Target, a putative pre-16S rRNA nuclease from unclassified candidate division Zixibacteria (possibly one domain of it): MAEKVYLGIDYGERRIGLAKSDPTGLIASAYKTIAVKSLNAALREIAEDIAKWQVAGVVVGYPVAEDGGNFGERCLMVDDFIQRLRKYYQGPVYKIDERFSSAEAEQTLHLFHKKIRQDKGRVDRIAAAIILQRFLDERKDK

Starting nanobody: DVQLQESGGGLVQAGGSLRLSCAASGSISLFFMMGWWRQAPGKEREFVARILAGTDTRLADSVKGRFTISIDSAENTLALQMNRLKPEDTAVYYCFATDEGTYWGQGTQVTVSS

A model of the two together, with the target as the first chain:
């Protein structure tokens, strides 16, 4: 039946962190990290995951300045990424304020063994999961 | 494989308190998020509370002010303190933990009599 799997994305130039929700659309988990060799290759891999999980929506972290302004270049890069993603995906795309998501991911990892904290790919995946969980929390605020 | 084990459920009169615990087979610090869901008879599963990194908490509106979620690092457990319980809190309570997948406990019954 209708599955509510959402895909969370922490976009970066070198690495893209991915998270996905469980089939109920309620709980985010870290999924994988894409090492970006080319943007087109990364987009195709994401499109394959969207099809594989029958993703109902894509949630992308959007870097908003602490004072509410945009972090110009990063905002433009994320907007460009979303525009290019539209070649492969016509469903909903949601932007989520990520001002503190990387710091939250690193703070989360401070409780771990230091070798785990130094895994940059894991940091990216957890940042994506935090971004996605914020989206899911807002939808389930009842 | 990670295994979660709930304890602390039971029967309590309305207005009473219960404390649920969830133990993990591995270190609880390996999860970026843990929490509780519940399912009452004939109803869909309902979010109760979650905690990120042991510090950032969120509770469902229906339990705010009555329930508290916490991590006990010394005991390696997740806890849910439930105060001022109401009959509508009657449900099976499931612990969950997530990192690169979501793990669920088997559930513990909480019954609140009026």
């Amino acid at each position: 039946m209708a599955e509510k799997v959402y895909l969370g994305i922490d976009y970066g130039e070198r690495r893209i962190g991915l998270a996905k929700s469980d089939p109920t659309g309620l709980i985010a988990s870290a999924y994988k990290t894409i090492a970006v060799k080319s943007l087109n290759a990364a987009l195709r891999e994401i499109a394959e995951d969207i099809a594989k999980w029958q993703v109902a929506g894509v949630v992308v972290g959007y870097p908003v300045a602490e004072d509410g302004g945009n972090f110009g270049e990063r905002c433009l890069m994320v907007d460009d990424f979303i525009q290019r993603l539209r070649k492969y995906y016509q469903g909903p795309v949601y932007k989520i304020d990520e001002r503190f998501s990387s710091a939250e991911a690193e703070q989360t990892l401070h409780l771990f063994h230091k070798k785990i904290r130094q895994d940059k790919g894991r940091v990216d995946r957890i940042a994506a999961a935090i971004i996605l969980q914020r989206f899911l929390d807002e939808r389930k605020d009842k | 494989d990670v295994q979660l084990q709930e304890s602390g459920g039971g029967l309590v009169q309305a207005g009473g308190s219960l404390r649920l615990s969830c133990a993990a087979s591995g270190s609880i610090s390996l999860f970026f998020m843990m929490g509780w869901w519940r399912q009452a008879p004939g109803k869909e599963r309902e979010f109760v509370a979650r905690i990120l990194a042991g510090t950032d908490t969120r509770l469902a509106d229906s339990v705010k002010g009555r329930f508290t979620i916490s991590i006990d690092s010394a005991e390696n457990t997740l806890a849910l303190q439930m105060n001022r319980l109401k009959p509508e809190d009657t449900a099976v309570y499931y612990c969950f933990a997530t990192d690169e997948g979501t793990y669920w406990g088997q559930g513990t019954q909480v019954t609140v009599s009026s």

The site combined a helical face of the target, from Thr108 to Asp137, with its Leu26–Ala30 segment and the loop residues Phe112 and His113. Numbering is sequential along each chain, rather than by an antibody scheme. Mutated residues always belong to the binder, and their contact partners to the target. Every structure and outcome described here was computed, not measured.

## Round 1

L30Y+F32R+G101Y+T102N altered CDR1 and CDR3. Phe32 had packed against target Ile126, Ala129 and Ile130, and Thr102 against Ile27, while Leu30 and Gly101 made only marginal contacts. The modelled interface deteriorated sharply, leaving no reliable pose. Placing charged arginine against a hydrophobic patch was one plausible cause.

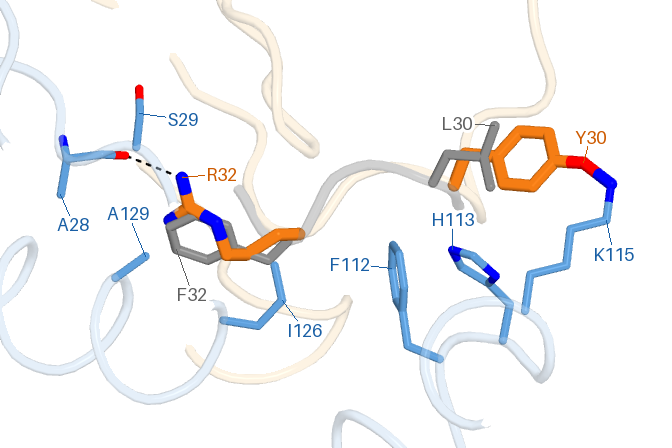
F32R and L30Y near target Phe112, Ile126 and Ala129, with old side chains gray, new ones orange and target residues blue. Dashes in these pictures mark polar contacts in a single prediction; the description keeps to bonds found in a majority of the models.

## Round 2

M33Y+G101S replaced a methionine resting on target Gln133 and a glycine grazing target Ser29. Predicted affinity was essentially unchanged. Tyr33 hydrogen-bonded to Gln133 and reached Ile27, but contacts lost elsewhere may have offset this. Neither mutation was kept.

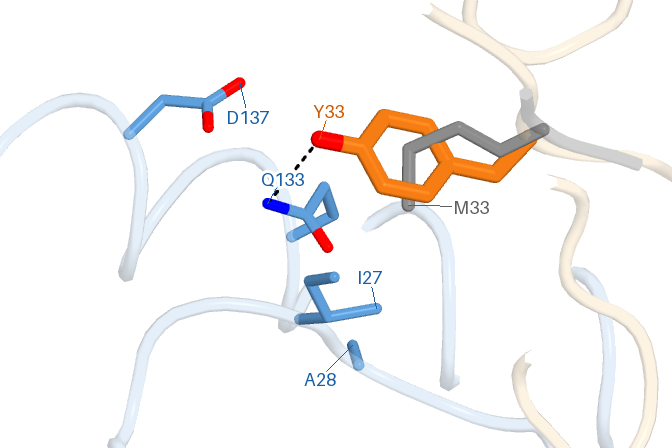
M33Y near target Ile27 and Gln133.

## Round 3

R50Y+E100W exchanged two charged residues for aromatics. Arg50 in CDR2 had formed a salt bridge with target Asp137, and Glu100 in CDR3 with Arg125. The pair was expected to reduce affinity greatly. No dependable pose emerged, possibly because charge pairing was lost or the rings were too bulky.

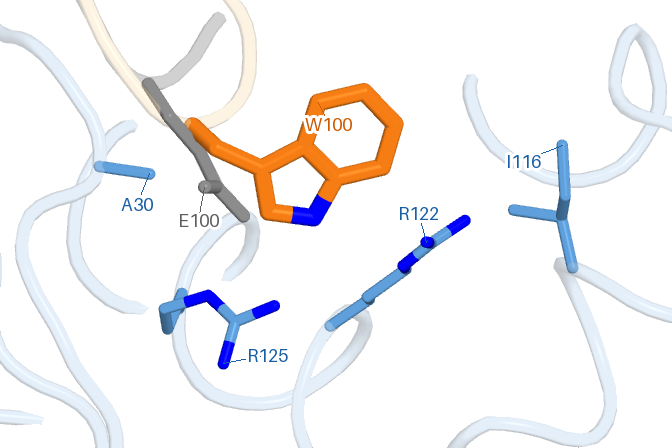
E100W near target Ala30, Arg122 and Arg125.

## Round 4

F31L+R58K changed Phe31, which brushed target Phe112, and Arg58, which lay against Asp137 and paired with Asp141. The modelled interface held about level, and the running best stood. Both replacements preserved these contacts, consistent with their similar chemistry.

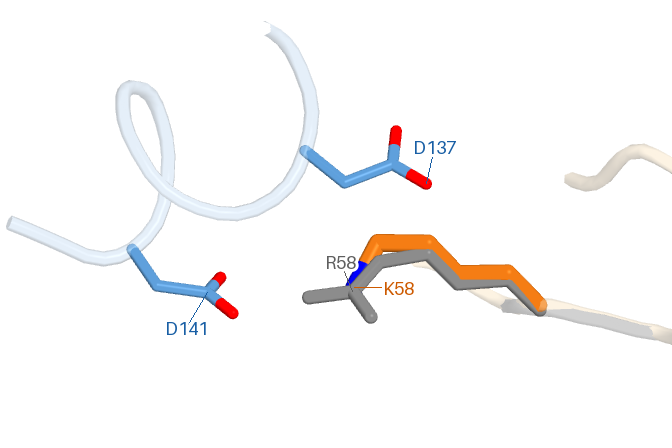
R58K near target Asp137 and Asp141, with the old binder laid onto the new pose.

## Round 5

L30G+T98G removed two side chains. Leu30 had lightly touched target Phe112, Ile116 and Arg122, while Thr98 had packed on Ile27 and hydrogen-bonded to the Ala28 backbone. The modelled interface deteriorated. Gly30 kept its faint contacts but Gly98 had no stable partner, suggesting a cost from lost packing or added flexibility.

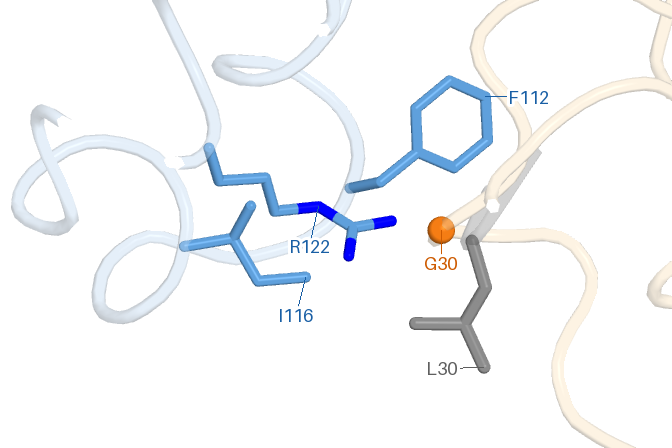
L30G near target Phe112, Ile116 and Arg122.

## Round 6

F32N+T98D put polar groups where Phe32 met the target's Ile126–Ile130 patch and Thr98 met Ile27. A large drop in affinity was predicted, and the pose became uncertain. Both replacements were probably ill suited to these nonpolar surfaces.

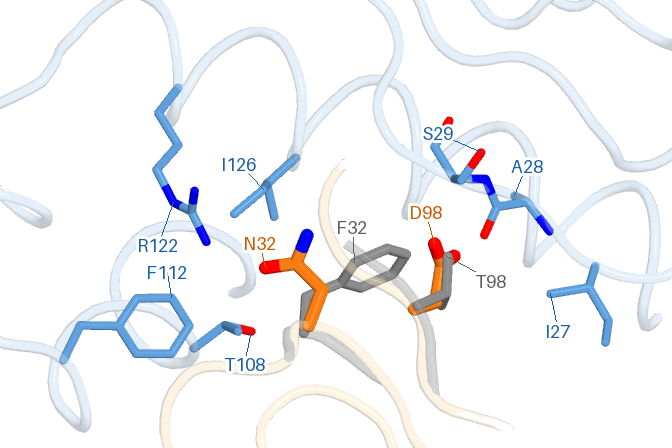
F32N and T98D near target Ile27, Phe112 and Ile126, with the variant laid onto the earlier pose.

## Round 7

R50M+G54Y, in CDR2, replaced the arginine paired with target Asp137 and a glycine without a steady partner. The modelled interface improved, and this became the running best. Met50 only grazed Asp137, and Tyr54 made no lasting contact. Elsewhere, binder Arg45 reached target Leu26, and binder Thr102 and Trp104 reached Asp22. The mutated residues' own contacts did not explain the gain.

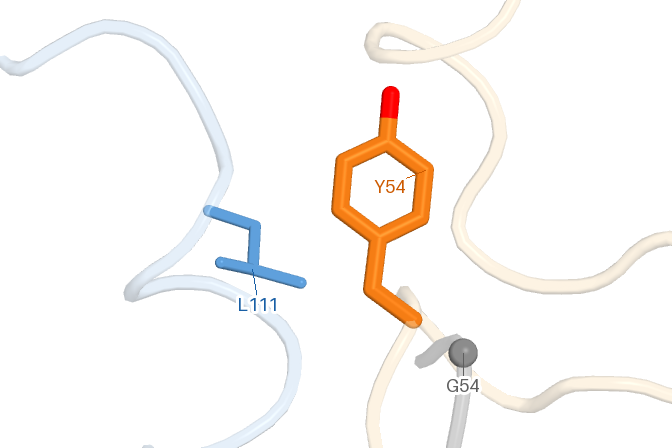
G54Y near target Leu111.

## Round 8

Y54W+D99T changed the unengaged Tyr54 and CDR3's Asp99, which had a backbone hydrogen bond to target Ala30 and a salt bridge to Arg122. The mutations were expected to reduce affinity substantially. Trp54 packed on Leu111 and Phe112, and Thr99 retained the backbone bond. However, the salt bridge and the preceding round's new contacts disappeared, which may have outweighed the added packing.

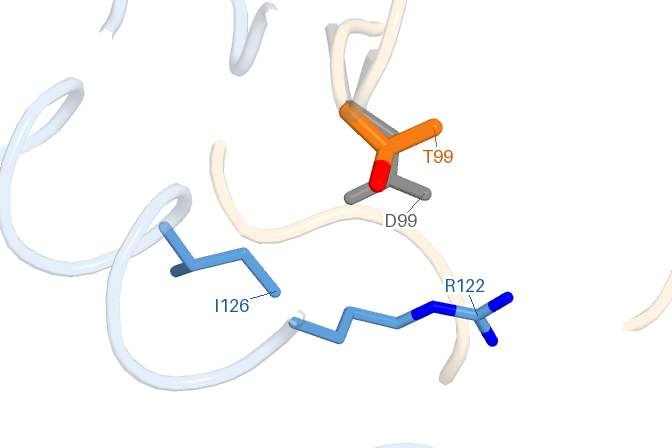
D99T near target Arg122 and Ile126.

## Round 9

S29H+L30S+R58Y+D99S spanned all three CDRs. In the running best, binder Ser29 had no steady partner, Leu30 made a backbone hydrogen bond to target Arg122, Arg58 paired with Glu104, and Asp99 with Arg122. The modelled interface deteriorated severely. No trustworthy pose remained, perhaps reflecting the removal of salt-bridging side chains.

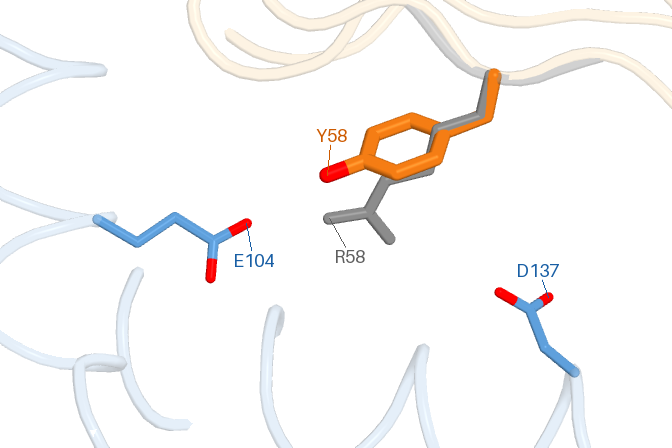
R58Y near target Glu104 and Asp137, with the variant laid onto the earlier pose.

## Round 10

Of the residues changed by F31W+F32I+Y54V+G101H, only Phe32 had been well engaged, against target Phe112, Ile126 and Ala129. Predicted affinity fell steeply, with no reliable placement of the binder. Isoleucine may have filled the patch less well than a flat ring, although the other mutations could equally have been responsible.

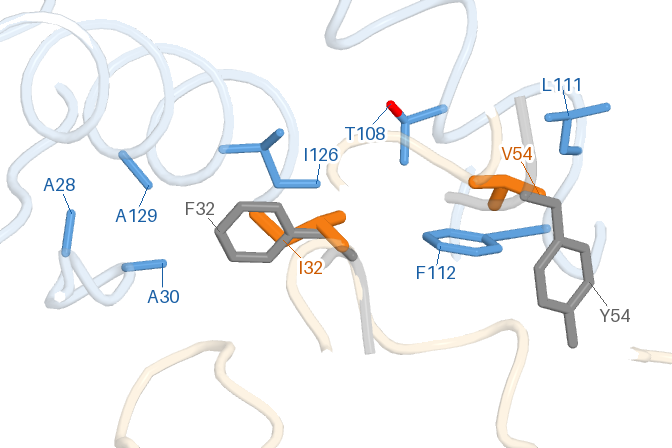
F32I and Y54V near target Leu111, Phe112, Ile126 and Ala129.

## Round 11

S29A+L30I+M50L+F96S replaced the unengaged binder Ser29, Leu30 with its backbone bond to target Arg122, Met50 at the edge of Asp137, and Phe96 on Ile27. The modelled interface deteriorated markedly. Ile30 kept the bond and Leu50 packed on Gln133, but Ser96 lost Ile27 and binder Phe32 left Phe112. Reduced hydrophobic packing was a likely contributor.

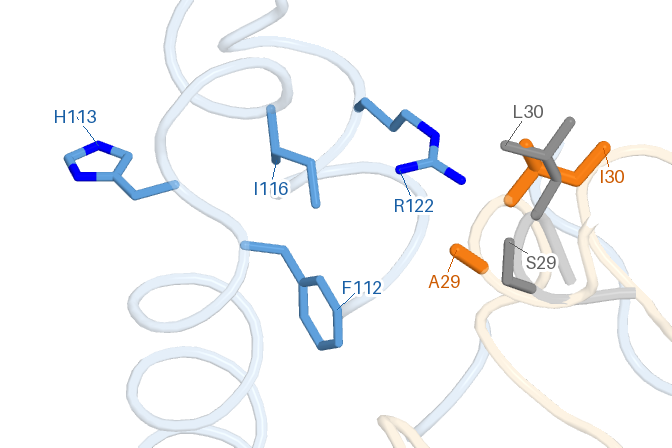
L30I and S29A near target Phe112, His113, Ile116 and Arg122.

## Round 12

L52M+G101S changed Leu52, which packed on target Ile130, and Gly101, which grazed target Ser29. The pair was expected to enhance affinity and was carried forward. Met52 only brushed Thr108 and Ile130, and Ser101 stayed peripheral. The benefit may have been indirect, as binder Arg58 now paired with Asp137 and Glu100 gained a backbone hydrogen bond to target Ser29.

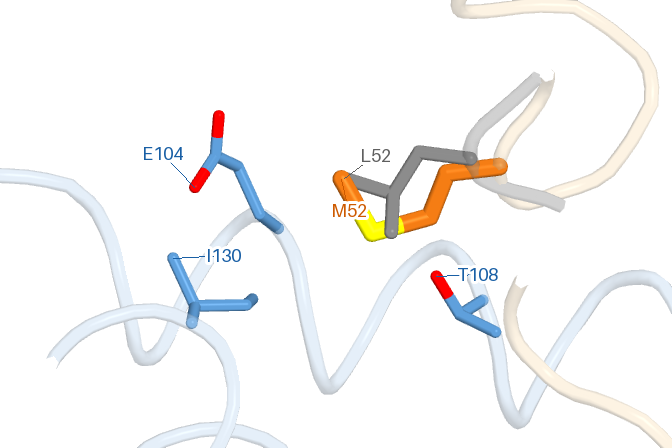
L52M near target Glu104, Thr108 and Ile130.

## Round 13

S29I+L30P+Y54F+R58H was applied to the new running best, where binder Ser29 skimmed target Ile116, Leu30 bonded to Arg122, Tyr54 packed on Phe112, and Arg58 paired with Asp137. The modelled interface deteriorated greatly and lacked a credible pose. Proline may have distorted CDR1, and mostly neutral histidine would pair poorly with aspartate.

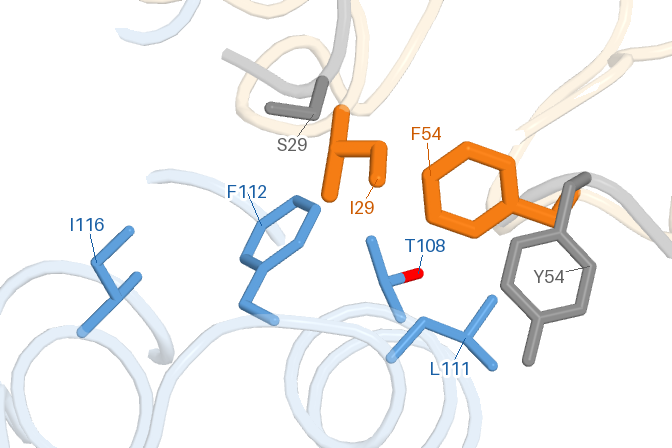
Y54F and S29I near target Leu111, Phe112 and Ile116.

## Round 14

S29F+L30D replaced the serine beside target Ile116 and the leucine whose backbone bonded to Arg122. This was expected to reduce affinity. Phe29 found no steady partner and Asp30 only grazed Arg122, so the added charge apparently brought no compensating salt bridge.

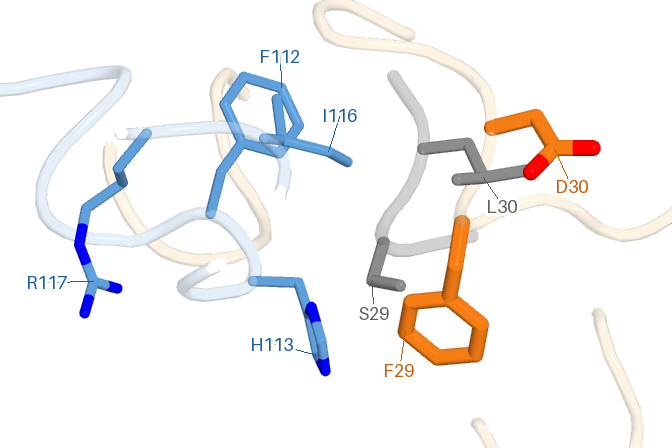
L30D and S29F near target Phe112, His113 and Ile116.

## Round 15

L30D+M52L combined the same change at Leu30, bonded to target Arg122, with reversion of Met52, which lightly touched Thr108 and Ile130. Again the modelled interface deteriorated. Asp30 retained the backbone bond this time, and Leu52 lay against Glu104. Sharing L30D with the previous round suggested that aspartate was a poor substitute for leucine, without isolating its effect.

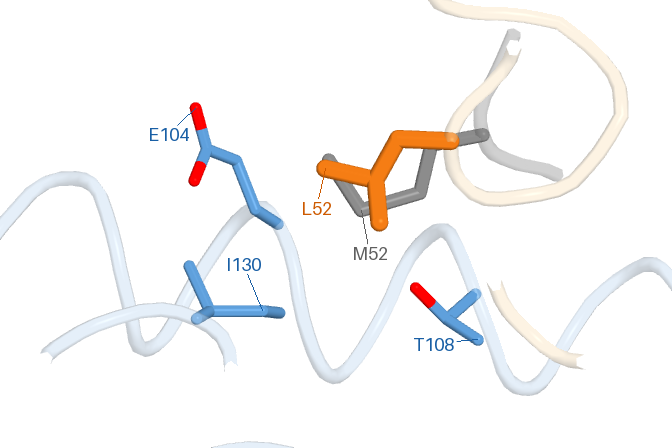
M52L near target Glu104, Thr108 and Ile130.

## Round 16

L30G+D99Y changed two partners of target Arg122, the backbone-bonded Leu30 and the salt-bridged Asp99. A large reduction in affinity was expected. Gly30 lost steady contact. Tyr99 kept the Ala30 backbone bond, packed on Ala30, Arg122 and Ile126, and hydrogen-bonded to Arg122, yet these contacts apparently could not make up for the lost charge and leucine.

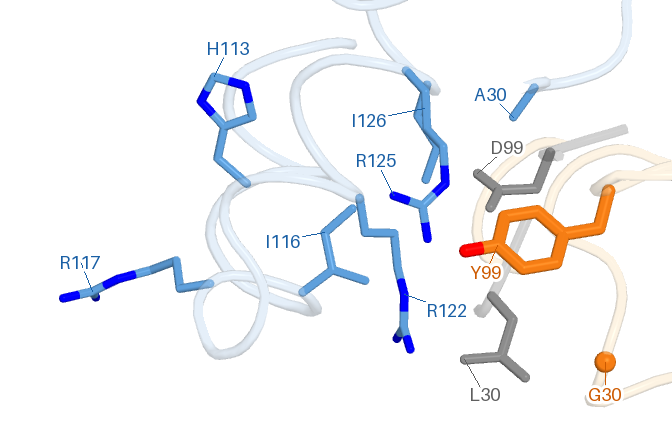
D99Y and L30G near target Ala30, Ile116, Arg122 and Ile126.

## Round 17

Y54G+D99S removed the ring resting on target Phe112 and the carboxylate paired with Arg122. The modelled interface deteriorated drastically, and the binder could not be placed with confidence. Since the starting design had tolerated Gly54, losing Asp99 seemed the likelier cause.

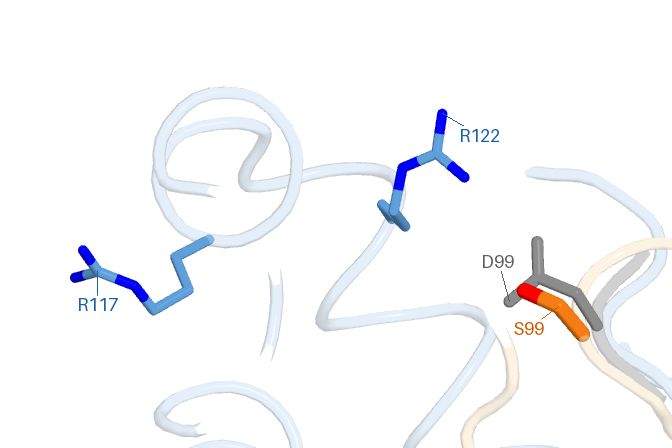
D99S near target Arg117 and Arg122.

## Round 18

S29F+M50R+R58K+T98V changed binder Ser29 beside target Ile116, the unengaged Met50, Arg58 paired with Asp137, and Thr98 on Ile27. The combination was expected to enhance affinity and became the running best. The pose shifted, with Phe29 packing on His113 and forming a backbone-to-backbone hydrogen bond with it. Arg50 regained its Asp137 salt bridge, Lys58 lay against that aspartate, and Val98 packed on target Ser29. Phe29 had found no partner in round 14, so its contribution probably depended on its neighbours and the pose.

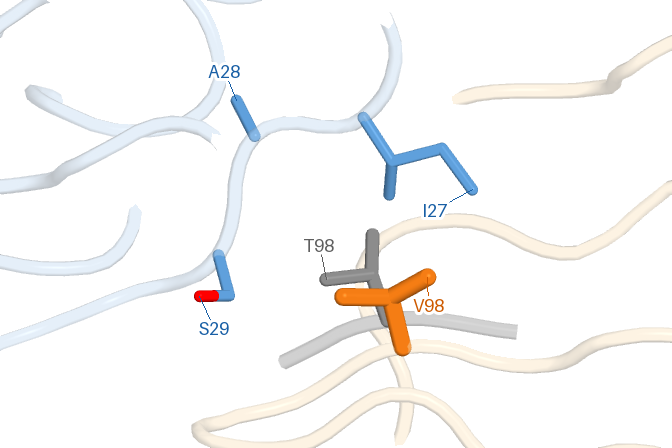
T98V near target Ile27, Ala28 and Ser29.

## Final design and target preferences

The best design overall carried S29F+L52M+G54Y+R58K+T98V+G101S. Its modelled interface was confidently predicted and much improved over the start.

Final sequence: DVQLQESGGGLVQAGGSLRLSCAASGSIFLFFMMGWWRQAPGKEREFVARIMAYTDTKLADSVKGRFTISIDSAENTLALQMNRLKPEDTAVYYCFAVDESTYWGQGTQVTVSS

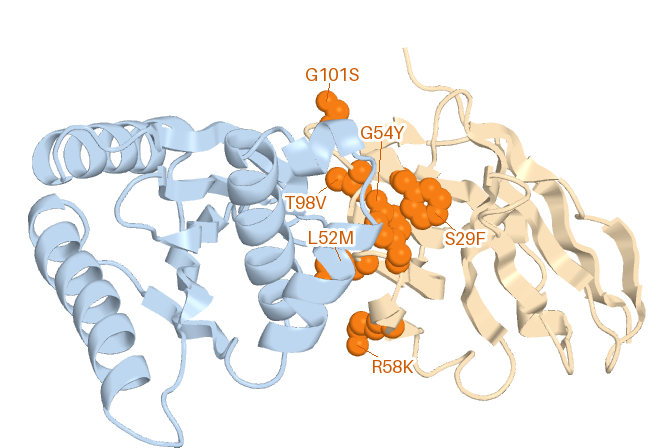
The whole final complex, with the target pale blue, the binder pale orange and side chains differing from the start as orange spheres.

Although no mutation was tested alone, the predictions favored a hydrophobic core centred on binder Phe32, against target Phe112, Ile126, Ala129 and Ile130. Around it, they favored aromatic Phe29 on His113 and Tyr54 on Leu111 and Phe112, with Leu30 on Ile116, Met52 on Ile130 and small, branched Val98 on target Ser29. Framework Trp37 and Trp104 covered target Leu26 and Ile27.

They also favored complementary charges, with binder Glu100 facing target Arg125, Asp56 facing Arg134, and basic residues near Asp137, although Arg50 itself was dispensable in round 7. Aspartate was preferred at binder position 99, even though its final steady contact was the backbone bond to Ala30 rather than the Arg122 salt bridge.

The changes to avoid were replacements of Phe32, Asp99 or Leu30, and glycine or aspartate at position 98. Every variant carrying one of these was predicted to bind less well, even when it gained contacts.